# Interface edits in a nanobody designed against bacterial RidA

Target, the enamine deaminase RidA: MNEAELNAGLCATPQYRYADRLGDRLFVAGQVPLDSHGHLVGPQDPGAQALQCLRNLEQLLAVHEFQVKDIRQLVVYVIGDQASLSAAWSAVAGWFGGQVPPATLLGVAGLGYVGQLVEIDATVIKA

Starting binder, a nanobody of 125 residues: QVQLVETGGGLVQAGGSLRLSCAASGRSIDYYIMAWFRQAPGTEREFVALIFLGGNTKYADSVKGRFVISRDNDKNMAYLQMNSLKSEDTAIYYCGARDVTSPDFSYGESNFKYWGQGTQVTVSS

Modelled complex:
Amino acid sequence: MNEAELNAGLCATPQYRYADRLGDRLFVAGQVPLDSHGHLVGPQDPGAQALQCLRNLEQLLAVHEFQVKDIRQLVVYVIGDQASLSAAWSAVAGWFGGQVPPATLLGVAGLGYVGQLVEIDATVIKA
Amino acid sequence: QVQLVETGGGLVQAGGSLRLSCAASGRSIDYYIMAWFRQAPGTEREFVALIFLGGNTKYADSVKGRFVISRDNDKNMAYLQMNSLKSEDTAIYYCGARDVTSPDFSYGESNFKYWGQGTQVTVSS
Repeated sequence: MNEAELNAGLCATPQYRYADRLGDRLFVAGQVPLDSHGHLVGPQDPGAQALQCLRNLEQLLAVHEFQVKDIRQLVVYVIGDQASLSAAWSAVAGWFGGQVPPATLLGVAGLGYVGQLVEIDATVIKA
Repeated sequence: QVQLVETGGGLVQAGGSLRLSCAASGRSIDYYIMAWFRQAPGTEREFVALIFLGGNTKYADSVKGRFVISRDNDKNMAYLQMNSLKSEDTAIYYCGARDVTSPDFSYGESNFKYWGQGTQVTVSS
């Protein structure tokens, strides 16, 4: 993680790069629902976790001089049943105002942090 | 639950500009679609503008091109920049917040759960 990302209030990622910019592309790590202090936001709440993932993505984009309109594709990973998938998706759809970029919604068996129910991956390319 | 307080209203000459602010407390606006509505005497409250969490916006036809809604989630604030004001813009302006998890994205005031007290904008000719 670089200094600009830490200064913007993104959670530290000591074992891997949070983003890697190459020209008009930004390669991003999967966004996790941790706040700037590394605390899980929205325990047992996949909708709240999805919103935190998108907030973290938005901050990461701004740090690297990209914009929300530069998100070309999303993959939304959710632990839980159909109700959990629906809750996470409703939050994503509401965040974009029904103008979600091409997206995949998947149920998964587990994610990397204790209590984590949602992770969001993104493809980011300047127009 | 979130509490909303509007500021920035006042008297302004036609053609002038004014910026309204909506301060939120109690909960982060990260969870809410934010909107401005207005009400002139003897009328029903009408939609002015809204902004989704990701930054997409919608405007009433009567204000499109003159008003700009914005949000600053870090400061827990929403704003309405009003330019090229007309006497028809005279009203009490209300900030509203609505839960983002609802699948219905209609503009009706009944979809907004939280409201401020309103701030008066008066446009003189």

The site comprises helical target residues, including Ala48, Leu51, Arg55 and Ser90, and a stretch where the helix ending in Ala93, Gly94, Trp95 and Phe96 runs into a loop of Gly97, Gly98 and Gln99. In the starting model, the binder's CDR1 meets target Leu51 and Arg55, CDR2 follows the end of that helix, and CDR3 covers target Leu51, Ala93 and Gly94. Numbering is sequential along each chain and follows no antibody scheme.

All structures and binding effects here are model predictions, and experiments could give different answers. Each trial edits the template, meaning the best design up to that point, and is compared with it.

## Trial 1: Leu53→Gly

Binder Leu53, in CDR2, rests against target Leu51 and Trp95. Replacing it with glycine is predicted to improve binding greatly, and the edit enters the template. Gly53 forms a backbone-to-backbone hydrogen bond with target Trp95, while binder Val100 gains contact with Trp95 and binder Thr101 with target Ala91. The leucine probably acts as a spacer, and its removal lets both loops settle closer.

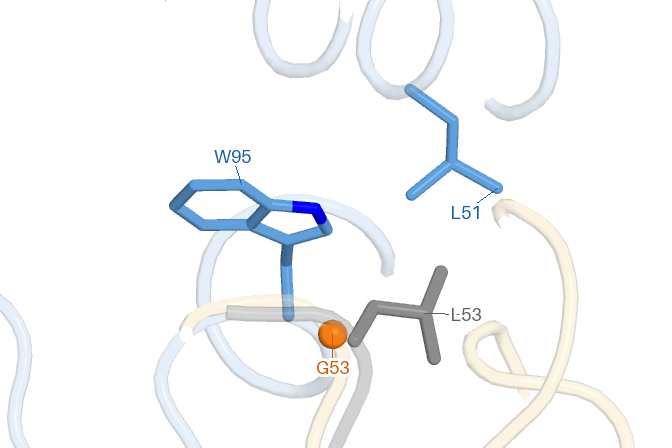
Leu53→Gly beside target Leu51 and Trp95, with the old side chain in gray, the new residue in orange and target residues in blue. Throughout, dashed lines are the polar contacts of just the one model drawn; a bond that most other predictions lack is treated as absent in the text.

## Trial 2: Thr101→Ser

Binder Thr101, in CDR3, touches target Ala91, and serine keeps its hydroxyl while dropping its methyl group. The variant outperforms the template in silico and replaces it. Ser101 lies against target Ser90 instead, and binder Asn56 loses its hydrogen bond to target Gln99. The smaller side chain may fit the helix surface more easily.

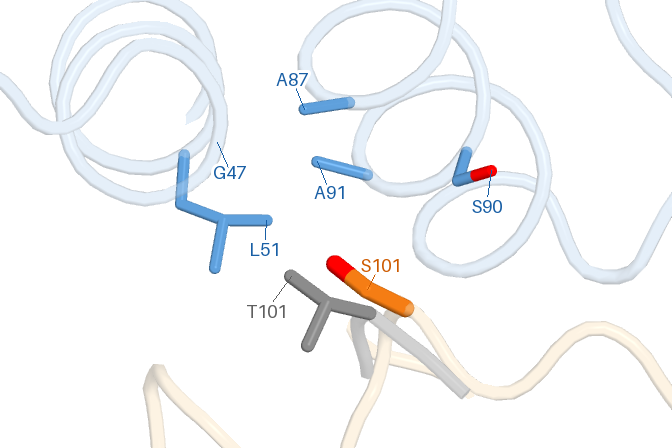
Thr101→Ser near target Ala87, Ser90 and Ala91.

## Trial 3: Phe52→Tyr/Ser101→His

In the template, binder Phe52 of CDR2 covers target Gly97, and binder Ser101 meets target Ser90. Enlarging both is predicted to impair binding severely, and the pair is discarded. The model finds no reliable placement for the binder. A histidine ring could crowd the helix, but this trial cannot separate the two edits.

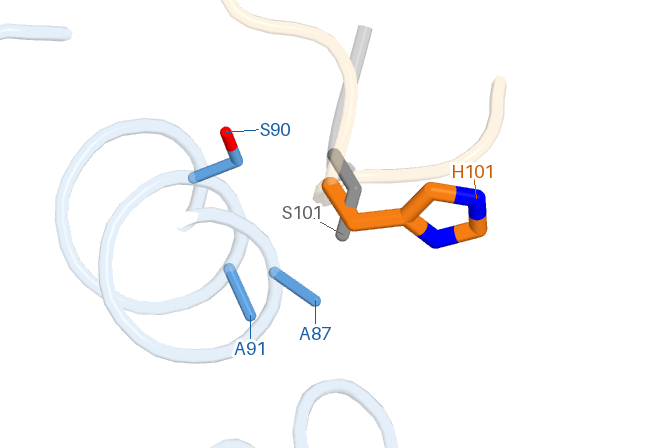
Ser101→His with target Ala87, Ser90 and Ala91.

## Trial 4: Tyr31→Ile/Ser101→Asp

Binder Tyr31, in CDR1, lies against target Ala48 and Leu51, while binder Ser101 touches target Ser90. The double variant underperforms in silico by a wide margin and is dropped. Neither new residue holds a consistent contact, and the salt bridge from binder framework residue Asp74 to target Arg55 disappears. Isoleucine may lack the ring's reach, or aspartate may bring a charge with no partner, and either could account for the loss.

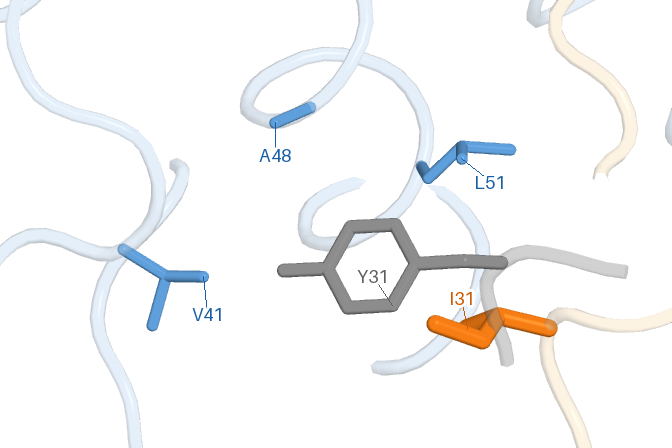
Tyr31→Ile near target Val41, Ala48 and Leu51.

## Trial 5: Tyr31→Arg

Here the binder ring that covers target Ala48 and Leu51 is exchanged for a long, positively charged side chain. A large loss of binding is predicted, so Tyr31 stays. Arg31 hydrogen-bonds to target Gln52 but gives up both nonpolar contacts. The polar bond is apparently poor compensation for a broad ring over this hydrophobic patch.

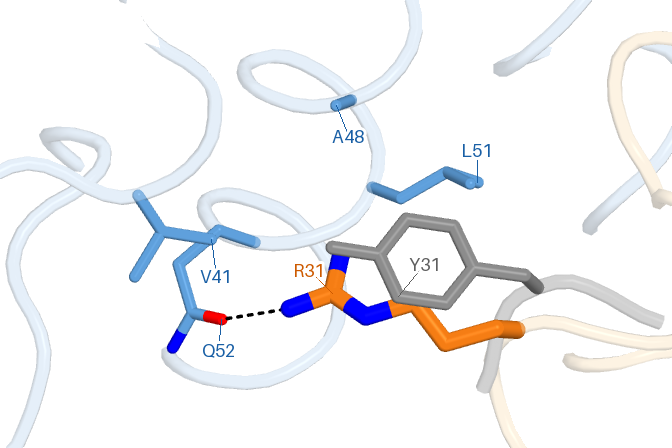
Tyr31→Arg with target Ala48, Leu51 and Gln52.

## Trial 6: Asp30→Val

Binder Asp30, in CDR1, leans on target Arg55 and forms a salt bridge with it. With valine, predicted binding is essentially unchanged, and the template keeps Asp30. Val30 still touches target Arg55 but cannot pair with its charge. This salt bridge seems to add little, perhaps because water competes for both partners.

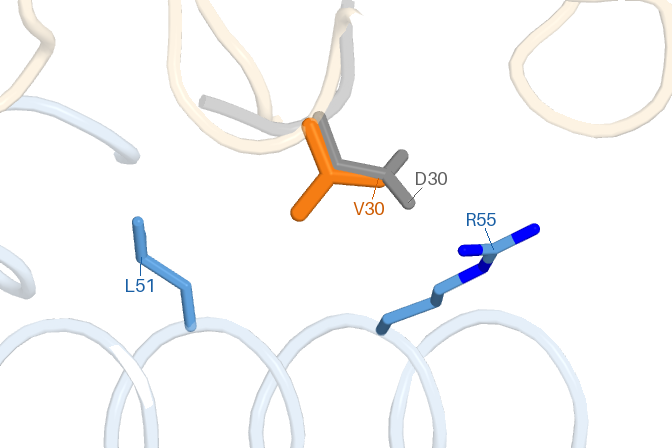
Asp30→Val beside target Leu51 and Arg55.

## Trial 7: Gly53→Tyr

Binder Gly53 bonds through its backbone to that of target Trp95, and tyrosine adds a large ring at this spot. The variant badly underperforms in silico and is rejected. No dependable bound arrangement emerges. Together with the gain from removing leucine, this suggests that the position has little room for a side chain.

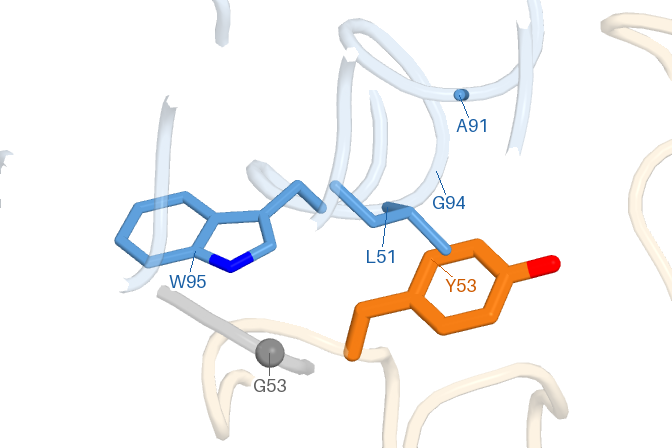
Gly53→Tyr among target Leu51, Ala91, Gly94 and Trp95.

## Trial 8: Gly53→Ala

Alanine adds a single methyl group to binder Gly53, the backbone partner of target Trp95. The two designs perform about equally in silico, and glycine is retained. Ala53 touches target Trp95, although the backbone hydrogen bond no longer appears. A methyl evidently fits, so small size may matter more than that particular bond.

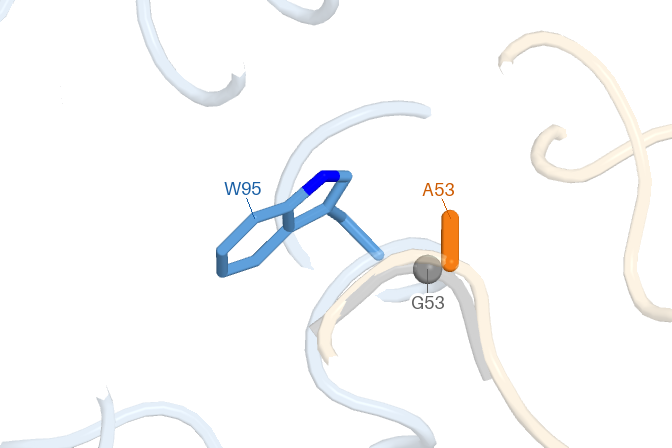
Gly53→Ala next to target Trp95.

## Trial 9: Phe52→Leu

Binder Phe52 sits over target Gly97, and leucine offers a hydrophobic side chain without a ring. The edit is predicted to impair binding and is not kept. Leu52 still reaches target Gly97, but binder Asn56 loses its hydrogen bond to the backbone of target Phe96. A flat ring probably suits the exposed glycine backbone better and helps position the rest of CDR2.

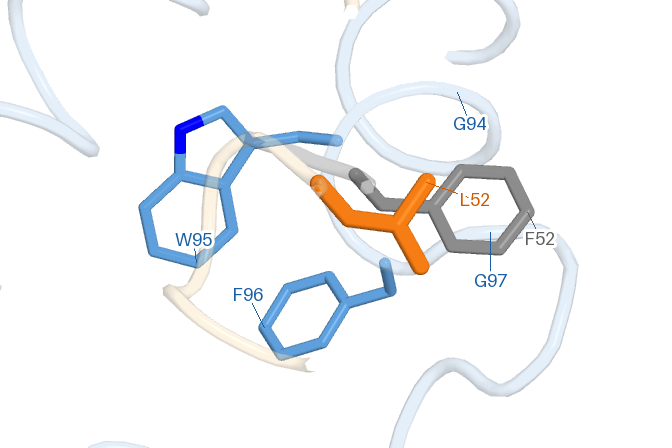
Phe52→Leu along target Gly94, Trp95, Phe96 and Gly97.

## Trial 10: Gly53→Asp

This edit puts a short acidic side chain where binder Gly53 meets the backbone of target Trp95. Predicted binding is sharply impaired, leaving the template as it is. The model cannot dock the variant with confidence. Aspartate likely exceeds the available space, and would also bury a charge in largely nonpolar surroundings.

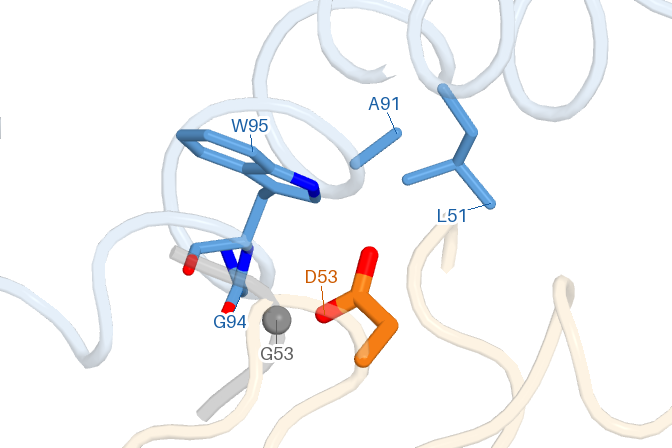
Gly53→Asp among target Leu51, Ala91, Gly94 and Trp95.

## Trial 11: Phe52→Val

Valine replaces the binder ring over target Gly97 with a short, branched side chain. This design underperforms in silico, and Phe52 remains. Val52 touches target Trp95, Phe96 and Gly97, yet binder Gly53 loses its backbone bond to Trp95. As with leucine, losing the ring costs a nearby hydrogen bond, suggesting that the seating of the loop matters more than a wider spread of contacts.

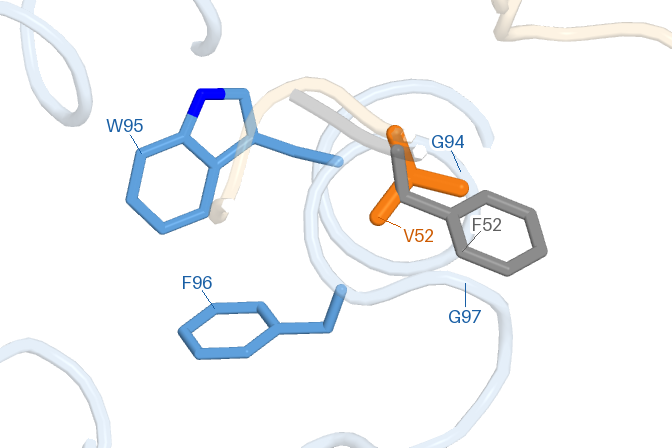
Phe52→Val along target Gly94, Trp95, Phe96 and Gly97.

## Trial 12: Asn56→Arg/Val100→Ile

Binder Asn56, in CDR2, hydrogen-bonds to the backbone of target Phe96, and binder Val100, in CDR3, touches target Leu51, Ala91, Gly94 and Trp95. Together the edits are predicted to improve binding, and both pass into the template. Arg56 bonds to the backbone of target Gly97 and lies along target Gln99. Ile100 keeps the valine's contacts except target Ala91. Arginine's reach and isoleucine's extra nonpolar bulk are both plausible causes, but neither is tested alone.

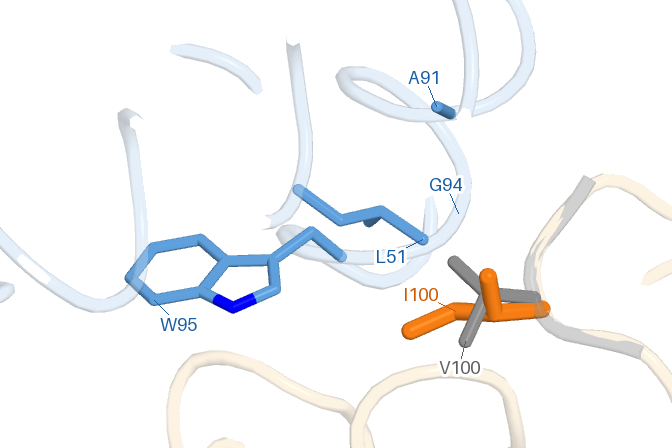
Val100→Ile with target Leu51, Ala91, Gly94 and Trp95.

## Trial 13: Phe52→Tyr

The binder ring over target Gly97 again receives a hydroxyl, now as the only edit. The result is level with the template in silico, and Phe52 is kept. Tyr52 covers target Gly97 just as phenylalanine does, consistent with a preference for an aromatic ring. This points to His101 as the likelier problem in trial 3, although the template has since changed.

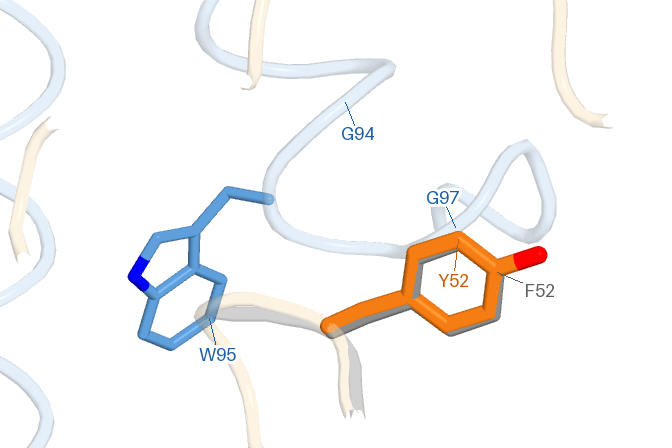
Phe52→Tyr near target Gly94, Trp95 and Gly97.

## Trial 14: Arg98→Tyr

Binder Arg98, at the base of CDR3, makes no lasting contact with the target. Tyrosine there is predicted to impair binding heavily and is rejected. Tyr98 makes no such contact either, but binder Gly53, Ser101 and Phe105 lose their contacts with target Trp95, Ser90 and Gly97, respectively. Direct contacts cannot explain the result, and Arg98 may instead support the shape of the binding loops.

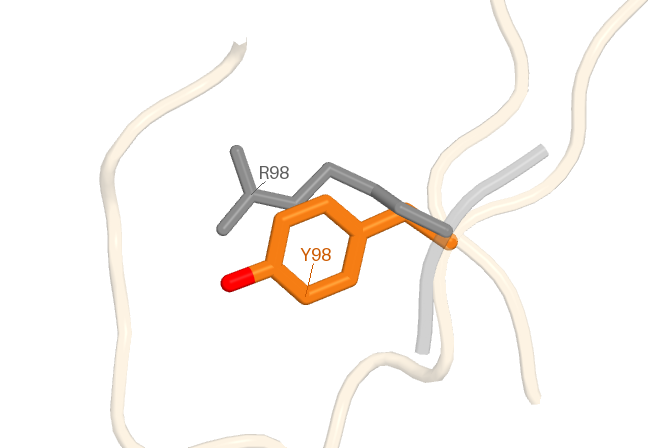
Arg98→Tyr, with no target residue close enough to be drawn.

## Trial 15: Phe105→Tyr

Binder Phe105, in CDR3, spans target Ala93, Gly94, Gly97 and Gly98. Adding a hydroxyl neither improves nor impairs predicted binding appreciably, so the template stands. Tyr105 covers the same residues. The ring probably does the work on this glycine-rich surface, and the hydroxyl is simply tolerated.

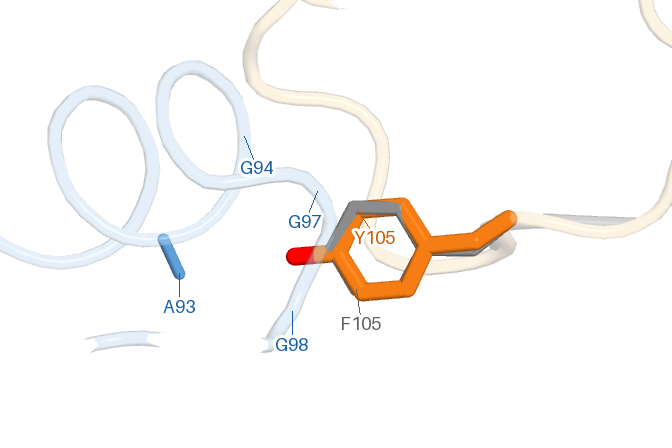
Phe105→Tyr over target Ala93, Gly94, Gly97 and Gly98.

## Trial 16: Gly54→Ile

Binder Gly54, in CDR2, makes its own backbone hydrogen bond with the backbone of target Trp95. The isoleucine variant underperforms the template drastically in silico and is set aside. Its position on the target cannot be modelled reliably. A branched side chain may block the close approach or disfavor a loop conformation that glycine adopts easily.

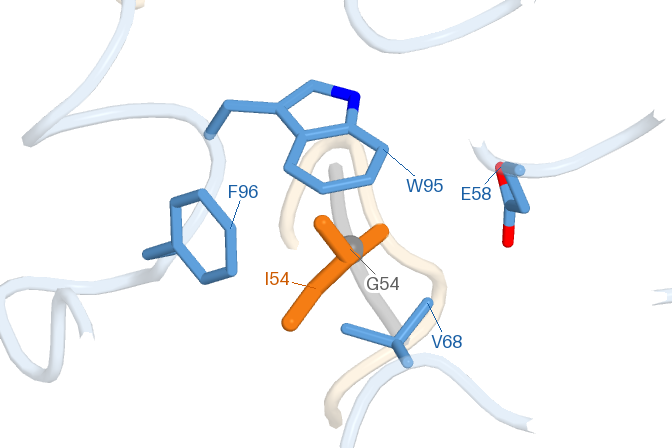
Gly54→Ile near target Glu58, Val68, Trp95 and Phe96.

## Trial 17: Gly54→Arg

Arginine places a flexible, charged side chain on binder Gly54, at the same backbone contact with target Trp95. The prediction is a major impairment of binding, and glycine stays. Again the model settles on no convincing complex, even with the acidic target Glu58 nearby. The similar result for two very different side chains suggests a limit set by space or backbone geometry.

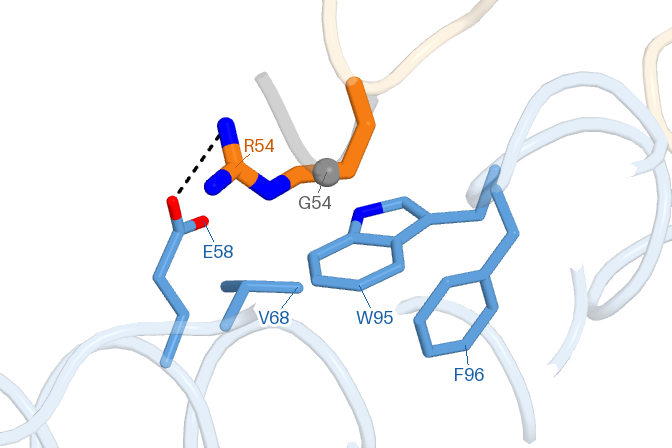
Gly54→Arg near target Glu58, Val68, Trp95 and Phe96.

## Trial 18: Ser101→Leu

Binder Ser101 touches target Ser90, and leucine makes the position larger and nonpolar. The variant strongly underperforms in silico and is not adopted. Leu101 reaches target Ser90 and Ala91, but binder Phe105 loses contact with target Gly97. The added bulk may push CDR3 out of place, in line with serine's advantage over threonine.

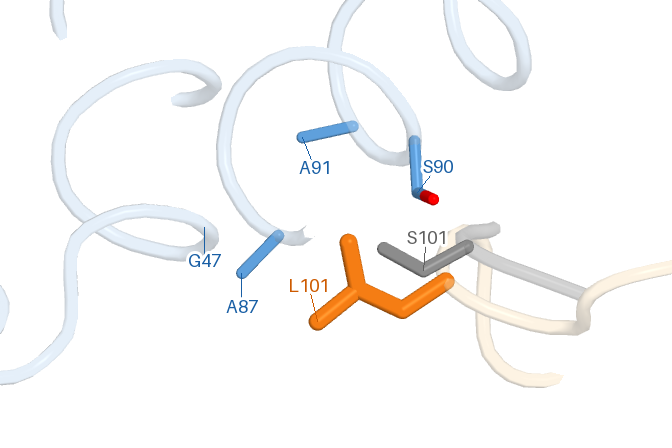
Ser101→Leu with target Gly47, Ala87, Ser90 and Ala91.

## The resulting design

The best design is the template from trial 12, which carries Leu53→Gly/Asn56→Arg/Val100→Ile/Thr101→Ser. It outperforms the starting nanobody in silico by a large margin, although its predicted interface is only moderately confident.

Final sequence: QVQLVETGGGLVQAGGSLRLSCAASGRSIDYYIMAWFRQAPGTEREFVALIFGGGRTKYADSVKGRFVISRDNDKNMAYLQMNSLKSEDTAIYYCGARDISSPDFSYGESNFKYWGQGTQVTVSS

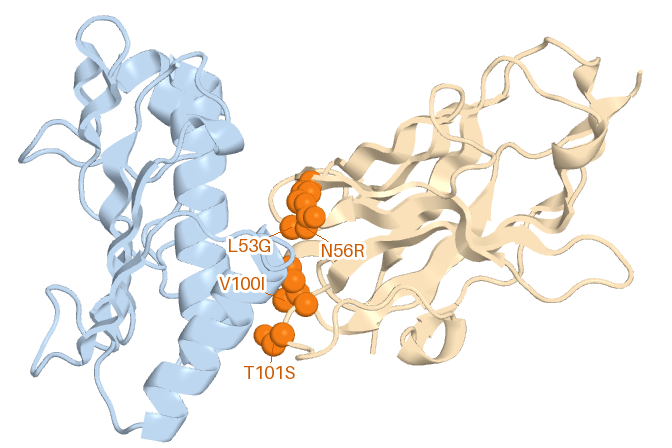
The whole final complex, with the target in pale blue, the binder in pale orange and the side chains that differ from the start as orange spheres.

## What the predictions favor against RidA

The predictions favor a close approach of CDR2 to the backbone of target Trp95. Binder position 53 needs glycine or alanine, and position 54 tolerates neither replacement tried for its glycine. Binder position 101, facing target Ser90, also does best when small, with serine ahead of threonine and far ahead of leucine.

Aromatic rings are favored around this core. Phenylalanine and tyrosine serve equally at binder positions 52 and 105, over the target's glycine-rich stretch, and binder Tyr31 suits target Ala48 and Leu51. Binder Ile100, against target Leu51, Gly94 and Trp95, and binder Arg56, at target Gly97 and Gln99, are supported as a pair. Binder Asp30 and Asp74 both form salt bridges with target Arg55, but the charge at position 30 appears dispensable.

The predictions argue against bulk at binder positions 53, 54 and 101, charged residues at 53 and 54, aliphatic replacements at 52, and trading the ring at 31 for a polar contact. They also favor keeping binder Arg98, which appears to support the interface without being part of it.